Binder variants against the chaperone modulatory protein CbpM

Target, CbpM: MSENLTANEIIDAVAALTAERLTTYIEIGIIMPIQGEAGPLFAPVDCARLQLICELEQSHELADEALEMVMSLVDQLHSARADLQALGAAVDAQPVAVREQVLAAWRARRGG

Starting minibinder: SSAAEFLLKLVEEEKEFFKALVDYYEEKEKKLGGNVASAVIIRQYYKEYYDFLDKIAEDLKKGEEKKAFERLKDFLKN

The two are predicted to dock like this:
Amino acid sequence: MSENLTANEIIDAVAALTAERLTTYIEIGIIMPIQGEAGPLFAPVDCARLQLICELEQSHELADEALEMVMSLVDQLHSARADLQALGAAVDAQPVAVREQVLAAWRARRGG
Amino acid sequence: SSAAEFLLKLVEEEKEFFKALVDYYEEKEKKLGGNVASAVIIRQYYKEYYDFLDKIAEDLKKGEEKKAFERLKDFLKN
């Protein structure tokens, strides 16, 4: 249902977002737009990320380094969830005996 | 500080999300019995993320902002 937004559309949709700040976020890598023929395109998830960033910058004066650290945390947590979901699906696709072997091996290496 | 307040808010929201995932996989283990190796493994990793986030929040609530940011920096160096 949601469609990608142009730069002008996302600046209009996100309170307090300016073209200058959007350019900065892209340059430091915390927003990664899709390259479209008429310019960058932003997925709906980018809108939510930008809303959070701008609200937090307005409420809290954050240096670019602190902002980068926090968004890196967000990205790593999201990647961890996606990776664990994929791992779980891969294990569930195996026969019971293999799943039990994987569990036993994992417990032996983790000590618990 | 402003950075500490922001980090605490983020961490508390993420903690609740990971707690819900731990609970979800714990129930999956109980409902499905012994064929839930993925649930056991995944629940443990979500619990570890929860525990990490909880330590950050505890540091911040005690006013130990430097300790909290050092812990975050160490985590991000992965």
């Amino acid at each position: 249902m949601s469609e990608n937004l142009t730069a002008n559309e996302i600046i209009d949709a996100v309170a307090a977002l300016t073209a200058e700040r959007l350019t900065t976020y892209i340059e430091i890598g915390i927003i990664m737009p899709i390259q479209g023929e008429a310019g960058p395109l932003f997925a709906p998830v980018d809108c939510a990320r930008l809303q959070l960033i701008c609200e937090l910058e307005q409420s809290h004066e954050l240096a670019d380094e602190a902002l980068e650290m926090v968004m890196s945390l967000v990205d790593q947590l999201h990647s961890a969830r996606a990776d664990l979901q994929a791992l779980g699906a891969a294990v569930d696709a195996q026969p019971v005996a293999v799943r039990e072997q994987v569990l036993a091996a994992w417990r032996a290496r983790r000590g618990g | 500080s402003s950075a500490a307040e922001f980090l605490l808010k983020l961490v508390e929201e993420e903690k609740e999300f990971f707690k819900a995932l731990v609970d979800y996989y714990e129930e999956k283990e109980k409902k499905l019995g012994g064929n839930v190796a993925s649930a056991v493994i995944i629940r443990q990793y979500y619990k570890e993320y929860y525990d990490f986030l909880d330590k950050i929040a505890e540091d911040l609530k005690k006013g130990e902002e430097k300790k909290a940011f050092e812990r975050l920096k160490d985590f991000l160096k992965n």

All structures and changes in binding described here are computed by a model that judges predicted interfaces, and none is measured.

1. With F17->D, the binder likely ranks far above the starting design in predicted binding. In the binder's first helix, F17 lies against target R81, whereas D17 hardly reaches it. New packing appears along the second helix, where binder I41, I42 and Y49 meet target V102, L87 and L84, respectively. Removing the bulky ring may let that helix settle more closely. This mutant becomes the running best.

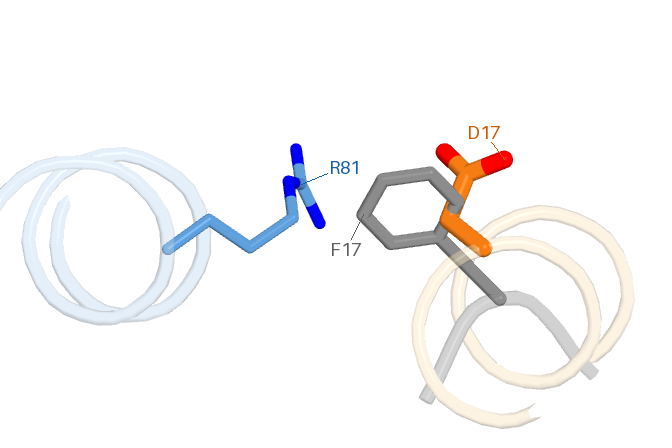
F17->D beside target R81, with the old side chain in gray, the new one in orange and the target residue in blue. In every panel, a dashed line is a polar contact in that particular model; the text follows the consensus of the predictions, so the two can differ.

2. The L7->F variant of the binder is predicted to keep about the same affinity. L7, in the first helix, only grazes target V70 and L73. The larger phenylalanine rests on V70, as does binder F69, and binder L10 reaches target L52. The added hydrophobic contact brings no evident benefit, and the swap is not kept.

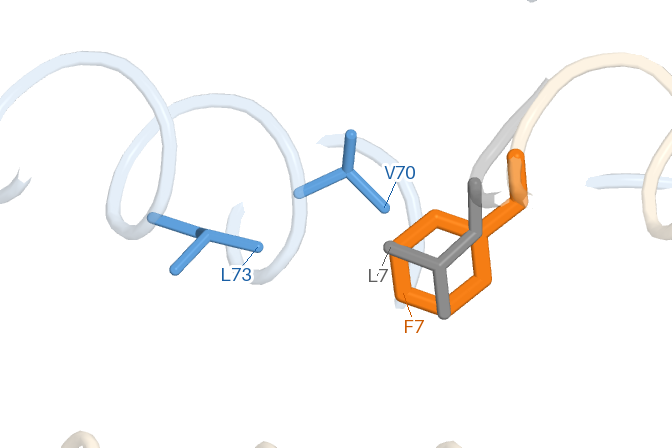
L7->F with target V70 and L73.

3. The next swap is D17->T, and the resulting binder is expected to hold the target about as tightly as the running best. Threonine restores packing against target R81, while binder Y46 loses a hydrogen bond to the R81 backbone, and binder I41 and L53 part from target V102 and L77. Since a neutral side chain does as well, the earlier gain probably owes more to removing phenylalanine than to adding a charge. D17 stays.

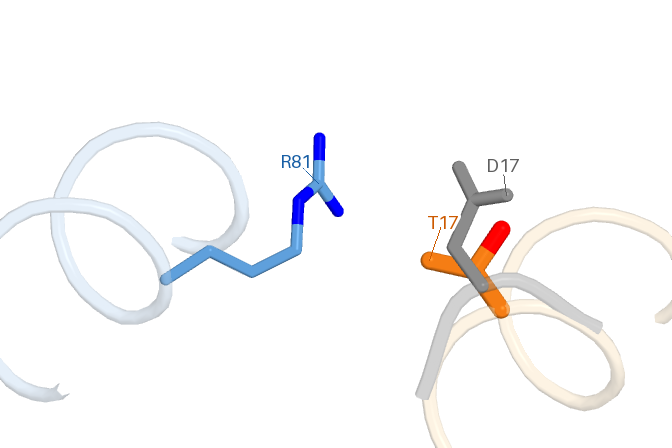
D17->T with target R81.

4. Predicted binding goes up with V36->D/E48->D. In the binder's loop, V36 has no lasting contact with the target, and D36 sits near the like charge of target D92. In the second helix, D48 preserves the salt bridge that E48 makes with target R110. Binder Q44 gains packing on R110, but binder Y45 loses its hydrogen bond to it, and binder A37 and I41 leave target L103 and V102. These contacts do not explain the gain, and neither swap can be credited alone. Both are carried forward.

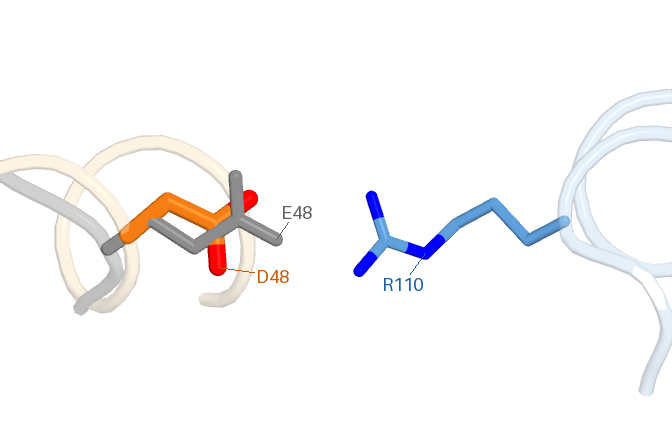
E48->D with target R110.

5. As far as binding the target goes, A37->E is predicted to be detrimental. At the start of the binder's second helix, A37 touches target R99. Glutamate adds a salt bridge to R99 and packs against target E100 and L103, but also brings its negative charge close to that of E100. That repulsion, or the cost of partly burying a carboxylate, may outweigh the new ion pair. A37 is retained.

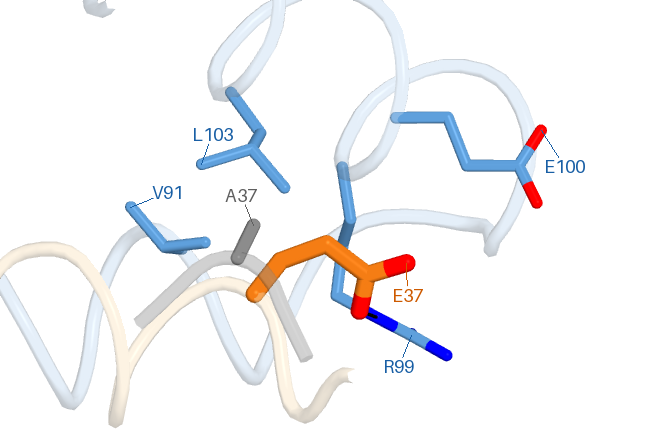
A37->E among target V91, R99, E100 and L103.

6. With F75->D, the binder likely falls below the running best in modelled binding. The F75 ring, in the third helix, covers target L73 and Q76. Aspartate forms a hydrogen bond with Q76 but gives up the packing on both, which suggests that a polar bond is a poor substitute for nonpolar cover here. The swap is dropped.

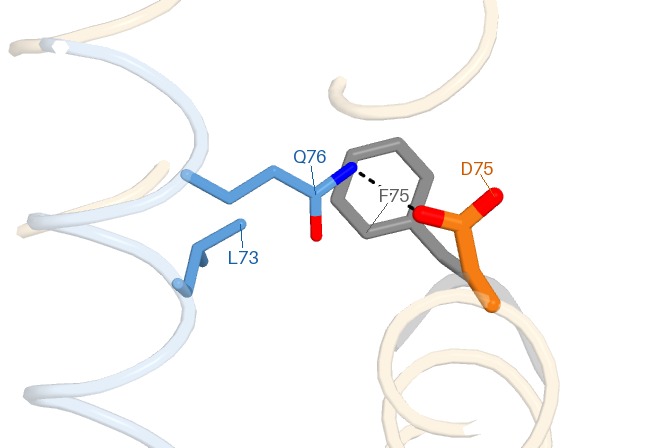
F75->D with target L73 and Q76.

7. The L21->E variant roughly keeps its computed affinity. L21, in the first helix, leans on target R81, while E21 merely brushes target Q85. Binder D17 now forms a salt bridge with R81, which may make up for the lost packing. The running best is unchanged.

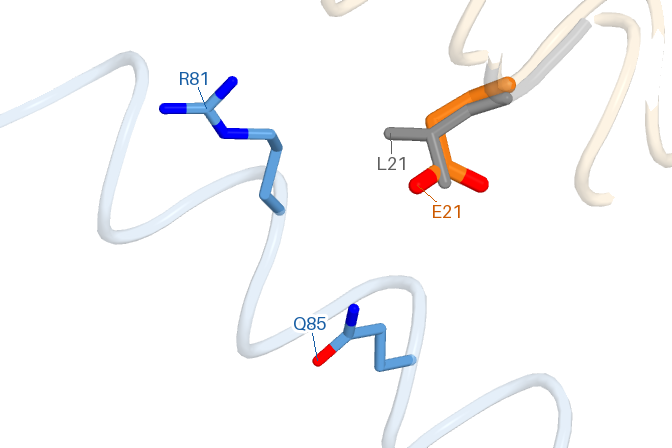
L21->E with target R81 and Q85.

8. The swap under evaluation is I42->L, and the result is a tighter predicted binder than the running best. In the second helix, I42 sits against target L84, L87 and G88. Leucine keeps only L84 and G88, and binder I41 loses touch with target L103, so added contact does not account for the gain. Leucine branches farther from the backbone and generally suits a helix better, which may ease the fit here. L42 is carried forward.

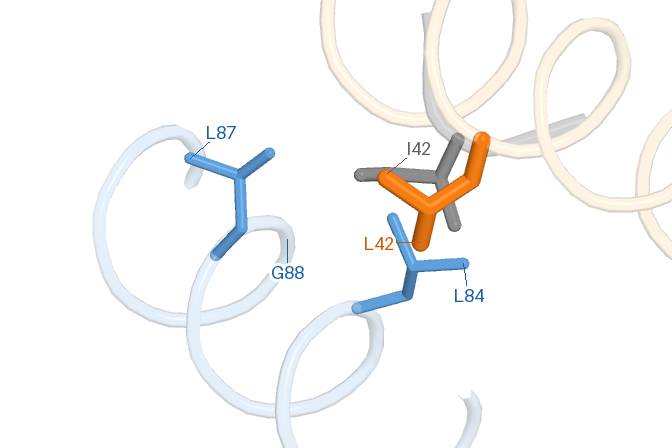
I42->L with target L84, L87 and G88.

9. Modelled binding goes down sharply with Y49->F/L72->D. In the second helix, F49 keeps the tyrosine's contacts with target L77, A80 and L84. In the third, L72 lies on target M69 and L73, whereas D72 retains only L73. Binder L76 also loses target M69 and S72, and binder F75 loses target Q76, although binder L7 gains target V70. A charge on this hydrophobic patch is the likelier cause, but the swaps are not tested separately. Neither is kept.

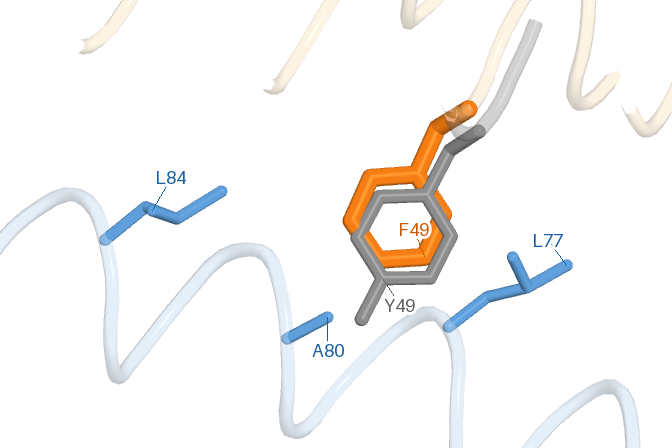
Y49->F with target L77, A80 and L84.

10. For binding to the target, V40->F is computed to be detrimental. V40, in the second helix, touches target L103, and phenylalanine extends to W106 and R107 as well. Binder A37 regains target L103, and binder Q44 forms a hydrogen bond with target R110. However, target W106 loses its packing with Q44 and its hydrogen bond with binder Y45, and the salt bridge from binder K28 to target D92 breaks. The ring seems to displace more useful interactions than it adds, and V40 stays.

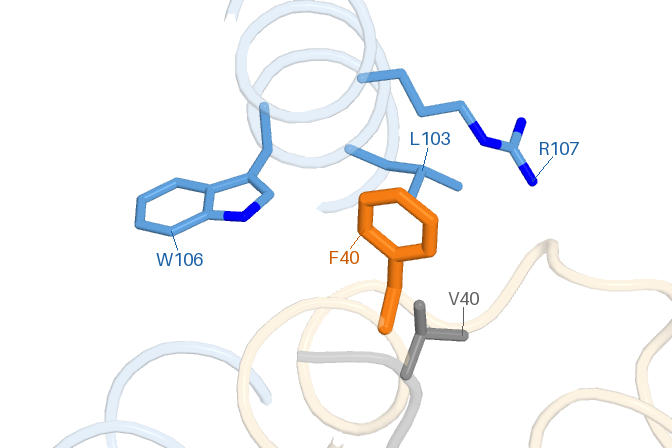
V40->F with target L103, W106 and R107.

11. With F6->W/L72->W, the binder is expected to rank far below the running best. In the first helix, F6 spans target L56, H60 and V70, but W6 holds only L56. In the third, W72 keeps the leucine's contacts with target M69 and L73 and adds V70, which binder L7 also reaches. Meanwhile binder Y49, F75 and L76 lose target L84, L73 and M69, respectively. One or both tryptophans may be too large for a close fit, and the pair is discarded.

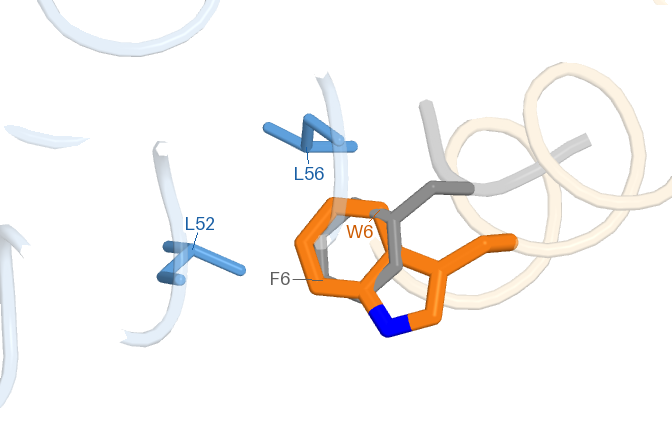
F6->W with target L52 and L56, the old binder laid onto the new pose.

12. The D17->E/F75->Y variant is predicted to keep much the same affinity. Like the aspartate, binder E17 scarcely meets target R81, and binder Y75 covers target L73 and Q76 as phenylalanine does. Binder I41 regains target L103, while binder L76 loses its packing on L73 and its backbone hydrogen bond to Q76. Both swaps conserve much of the original chemistry, consistent with the level result. Neither is adopted.

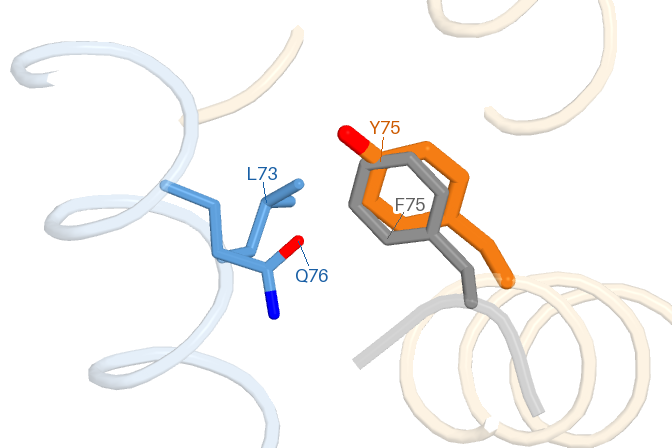
F75->Y with target L73 and Q76.

13. The next mutant carries S38->L, and it is modelled as a far looser binder than the running best. Early in the second helix, S38 fits against target G88 and V91 and forms a hydrogen bond with target D92. The leucine mutant yields no reliable bound structure, so its contacts cannot be described. Leucine's side chain cannot make that hydrogen bond and is plausibly too large for so close an approach to the target helix. S38 is retained.

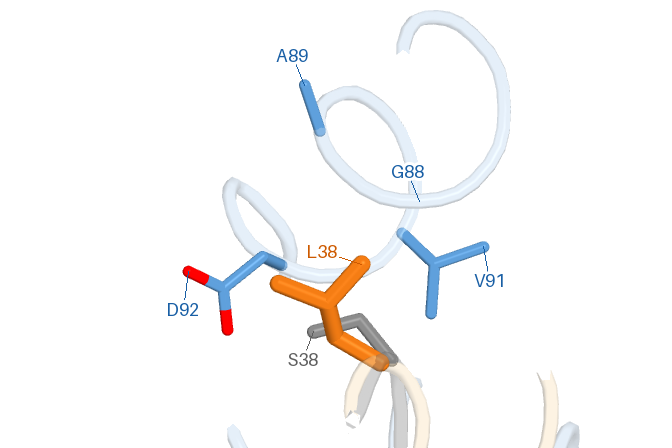
S38->L with target G88, A89, V91 and D92.

14. Computed binding goes down with E14->Y/A37->V. In the first helix, E14 rests on target L77 and forms a salt bridge with target R81. Tyrosine keeps L77 and adds target V74 and H78, with a hydrogen bond to the latter, but forfeits the salt bridge. Binder V37 adds target V91 and L103 to the alanine's contact with R99. Elsewhere, binder K28 loses its salt bridge to target D92, and binder L53 leaves L77. The lost ion pairs may outweigh the extra packing, though neither swap is isolated. Both are dropped.

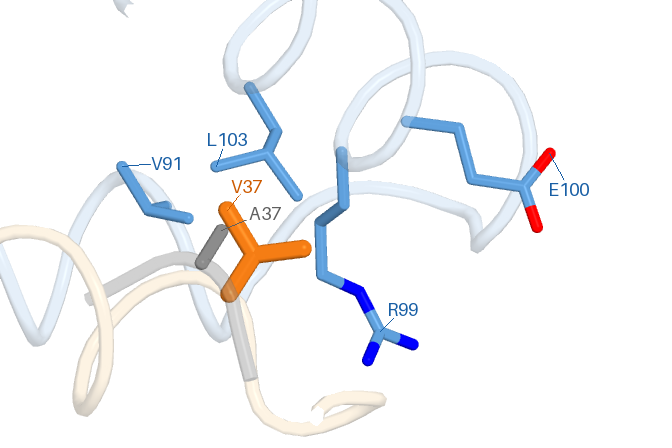
A37->V among target V91, R99, E100 and L103.

15. In terms of predicted binding, L21->I/L42->F is detrimental. Binder I21 largely withdraws from target R81, while binder F42 adds target L87 and V91 to the leucine's L84 and G88. Binder I41 gains target V102 and L103, and binder K9 forms a salt bridge with target E55, but binder S38 loses its packing on G88 and V91. The ring may crowd the serine out of place, although a contribution from I21 cannot be excluded. The running best stands.

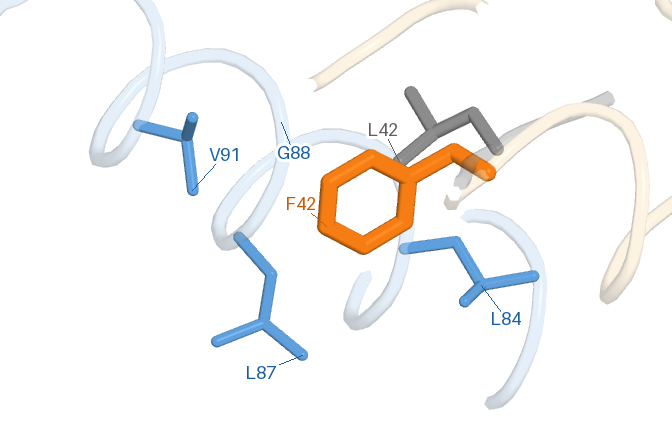
L42->F with target L84, L87, G88 and V91.

16. With F75->Y alone, the binder likely ranks alongside the running best in predicted binding. Here the tyrosine only skims target L73 and Q76, which phenylalanine covers, and binder L76 again loses its L73 contact and its backbone hydrogen bond to Q76. These losses have no evident cost. Taken with the aspartate mutant, the result suggests that either aromatic ring suits this position better than a short acid. F75 stays.

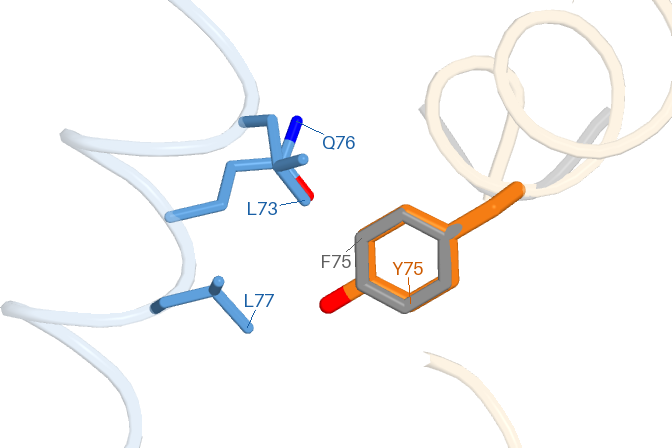
F75->Y with target L73, Q76 and L77.

17. The L21->W variant is expected to keep roughly the same affinity. Tryptophan gives up the leucine's packing on target R81 and makes only glancing contact with target Q85. Binder D17 forms a salt bridge with R81, while binder Y46 and L53 lose their packing on target R81 and L77. Because glutamate fares similarly, position 21 appears tolerant of both size and charge. The swap is not carried forward.

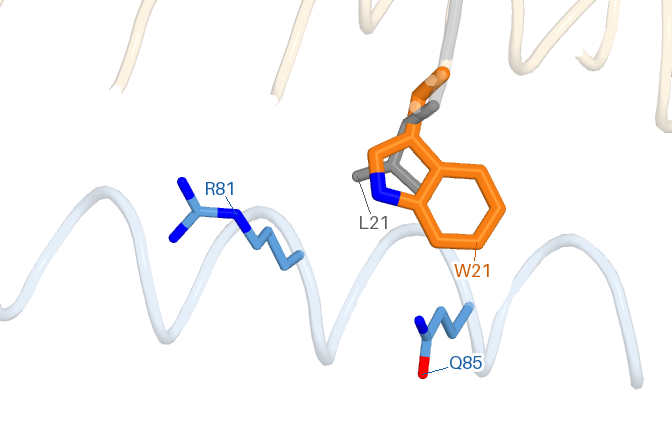
L21->W with target R81 and Q85.

The best design overall is mutant 8, which carries F17->D/V36->D/I42->L/E48->D. It ranks far above the starting design in predicted binding, and its interface is modelled with confidence.

Final sequence: SSAAEFLLKLVEEEKEDFKALVDYYEEKEKKLGGNDASAVILRQYYKDYYDFLDKIAEDLKKGEEKKAFERLKDFLKN

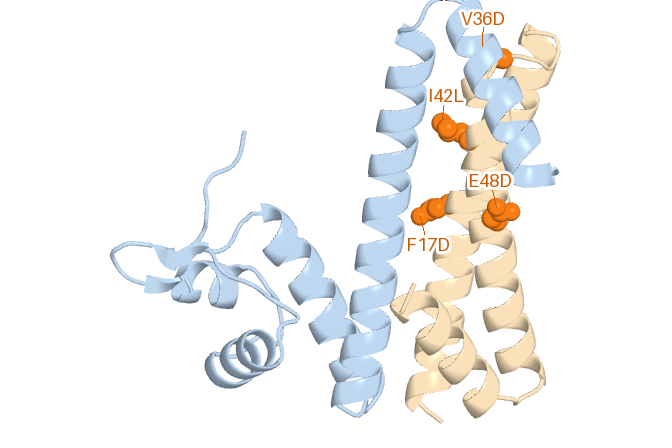
The whole final complex, with the target in pale blue, the binder in pale orange and the side chains that differ from the start as orange spheres.

The predictions favor a binder that covers the nonpolar faces of CbpM's helices with closely fitting side chains. Binder F6 lies on target L56, H60 and V70, binder Y49 on target L77, A80 and L84, and binder L72, F75 and L76 on the target stretch from M69 to Q76. Binder position 75 accepts phenylalanine or tyrosine. Around target G88, the preferred binder residues are a small, hydrogen-bonding serine at 38 and leucine at 42, with compact side chains at 37 and 40.

Near target R81, binder position 17 does better with aspartate, threonine or glutamate than with phenylalanine, while position 21 is permissive. The salt bridges from binder E14 and K28 to target R81 and D92, and the hydrogen bond from binder Y45 to target W106, appear worth preserving, although none is tested in isolation.

On the binder, the predictions disfavor leucine at 38, glutamate at 37, phenylalanine at 40 and aspartate at 75. Paired swaps also cast doubt on aspartate at 72, tryptophan at 6 or 72, tyrosine at 14, valine at 37 and phenylalanine at 42. A larger side chain that touches more of this target often does so at the expense of its neighbors' contacts, and brings no predicted gain.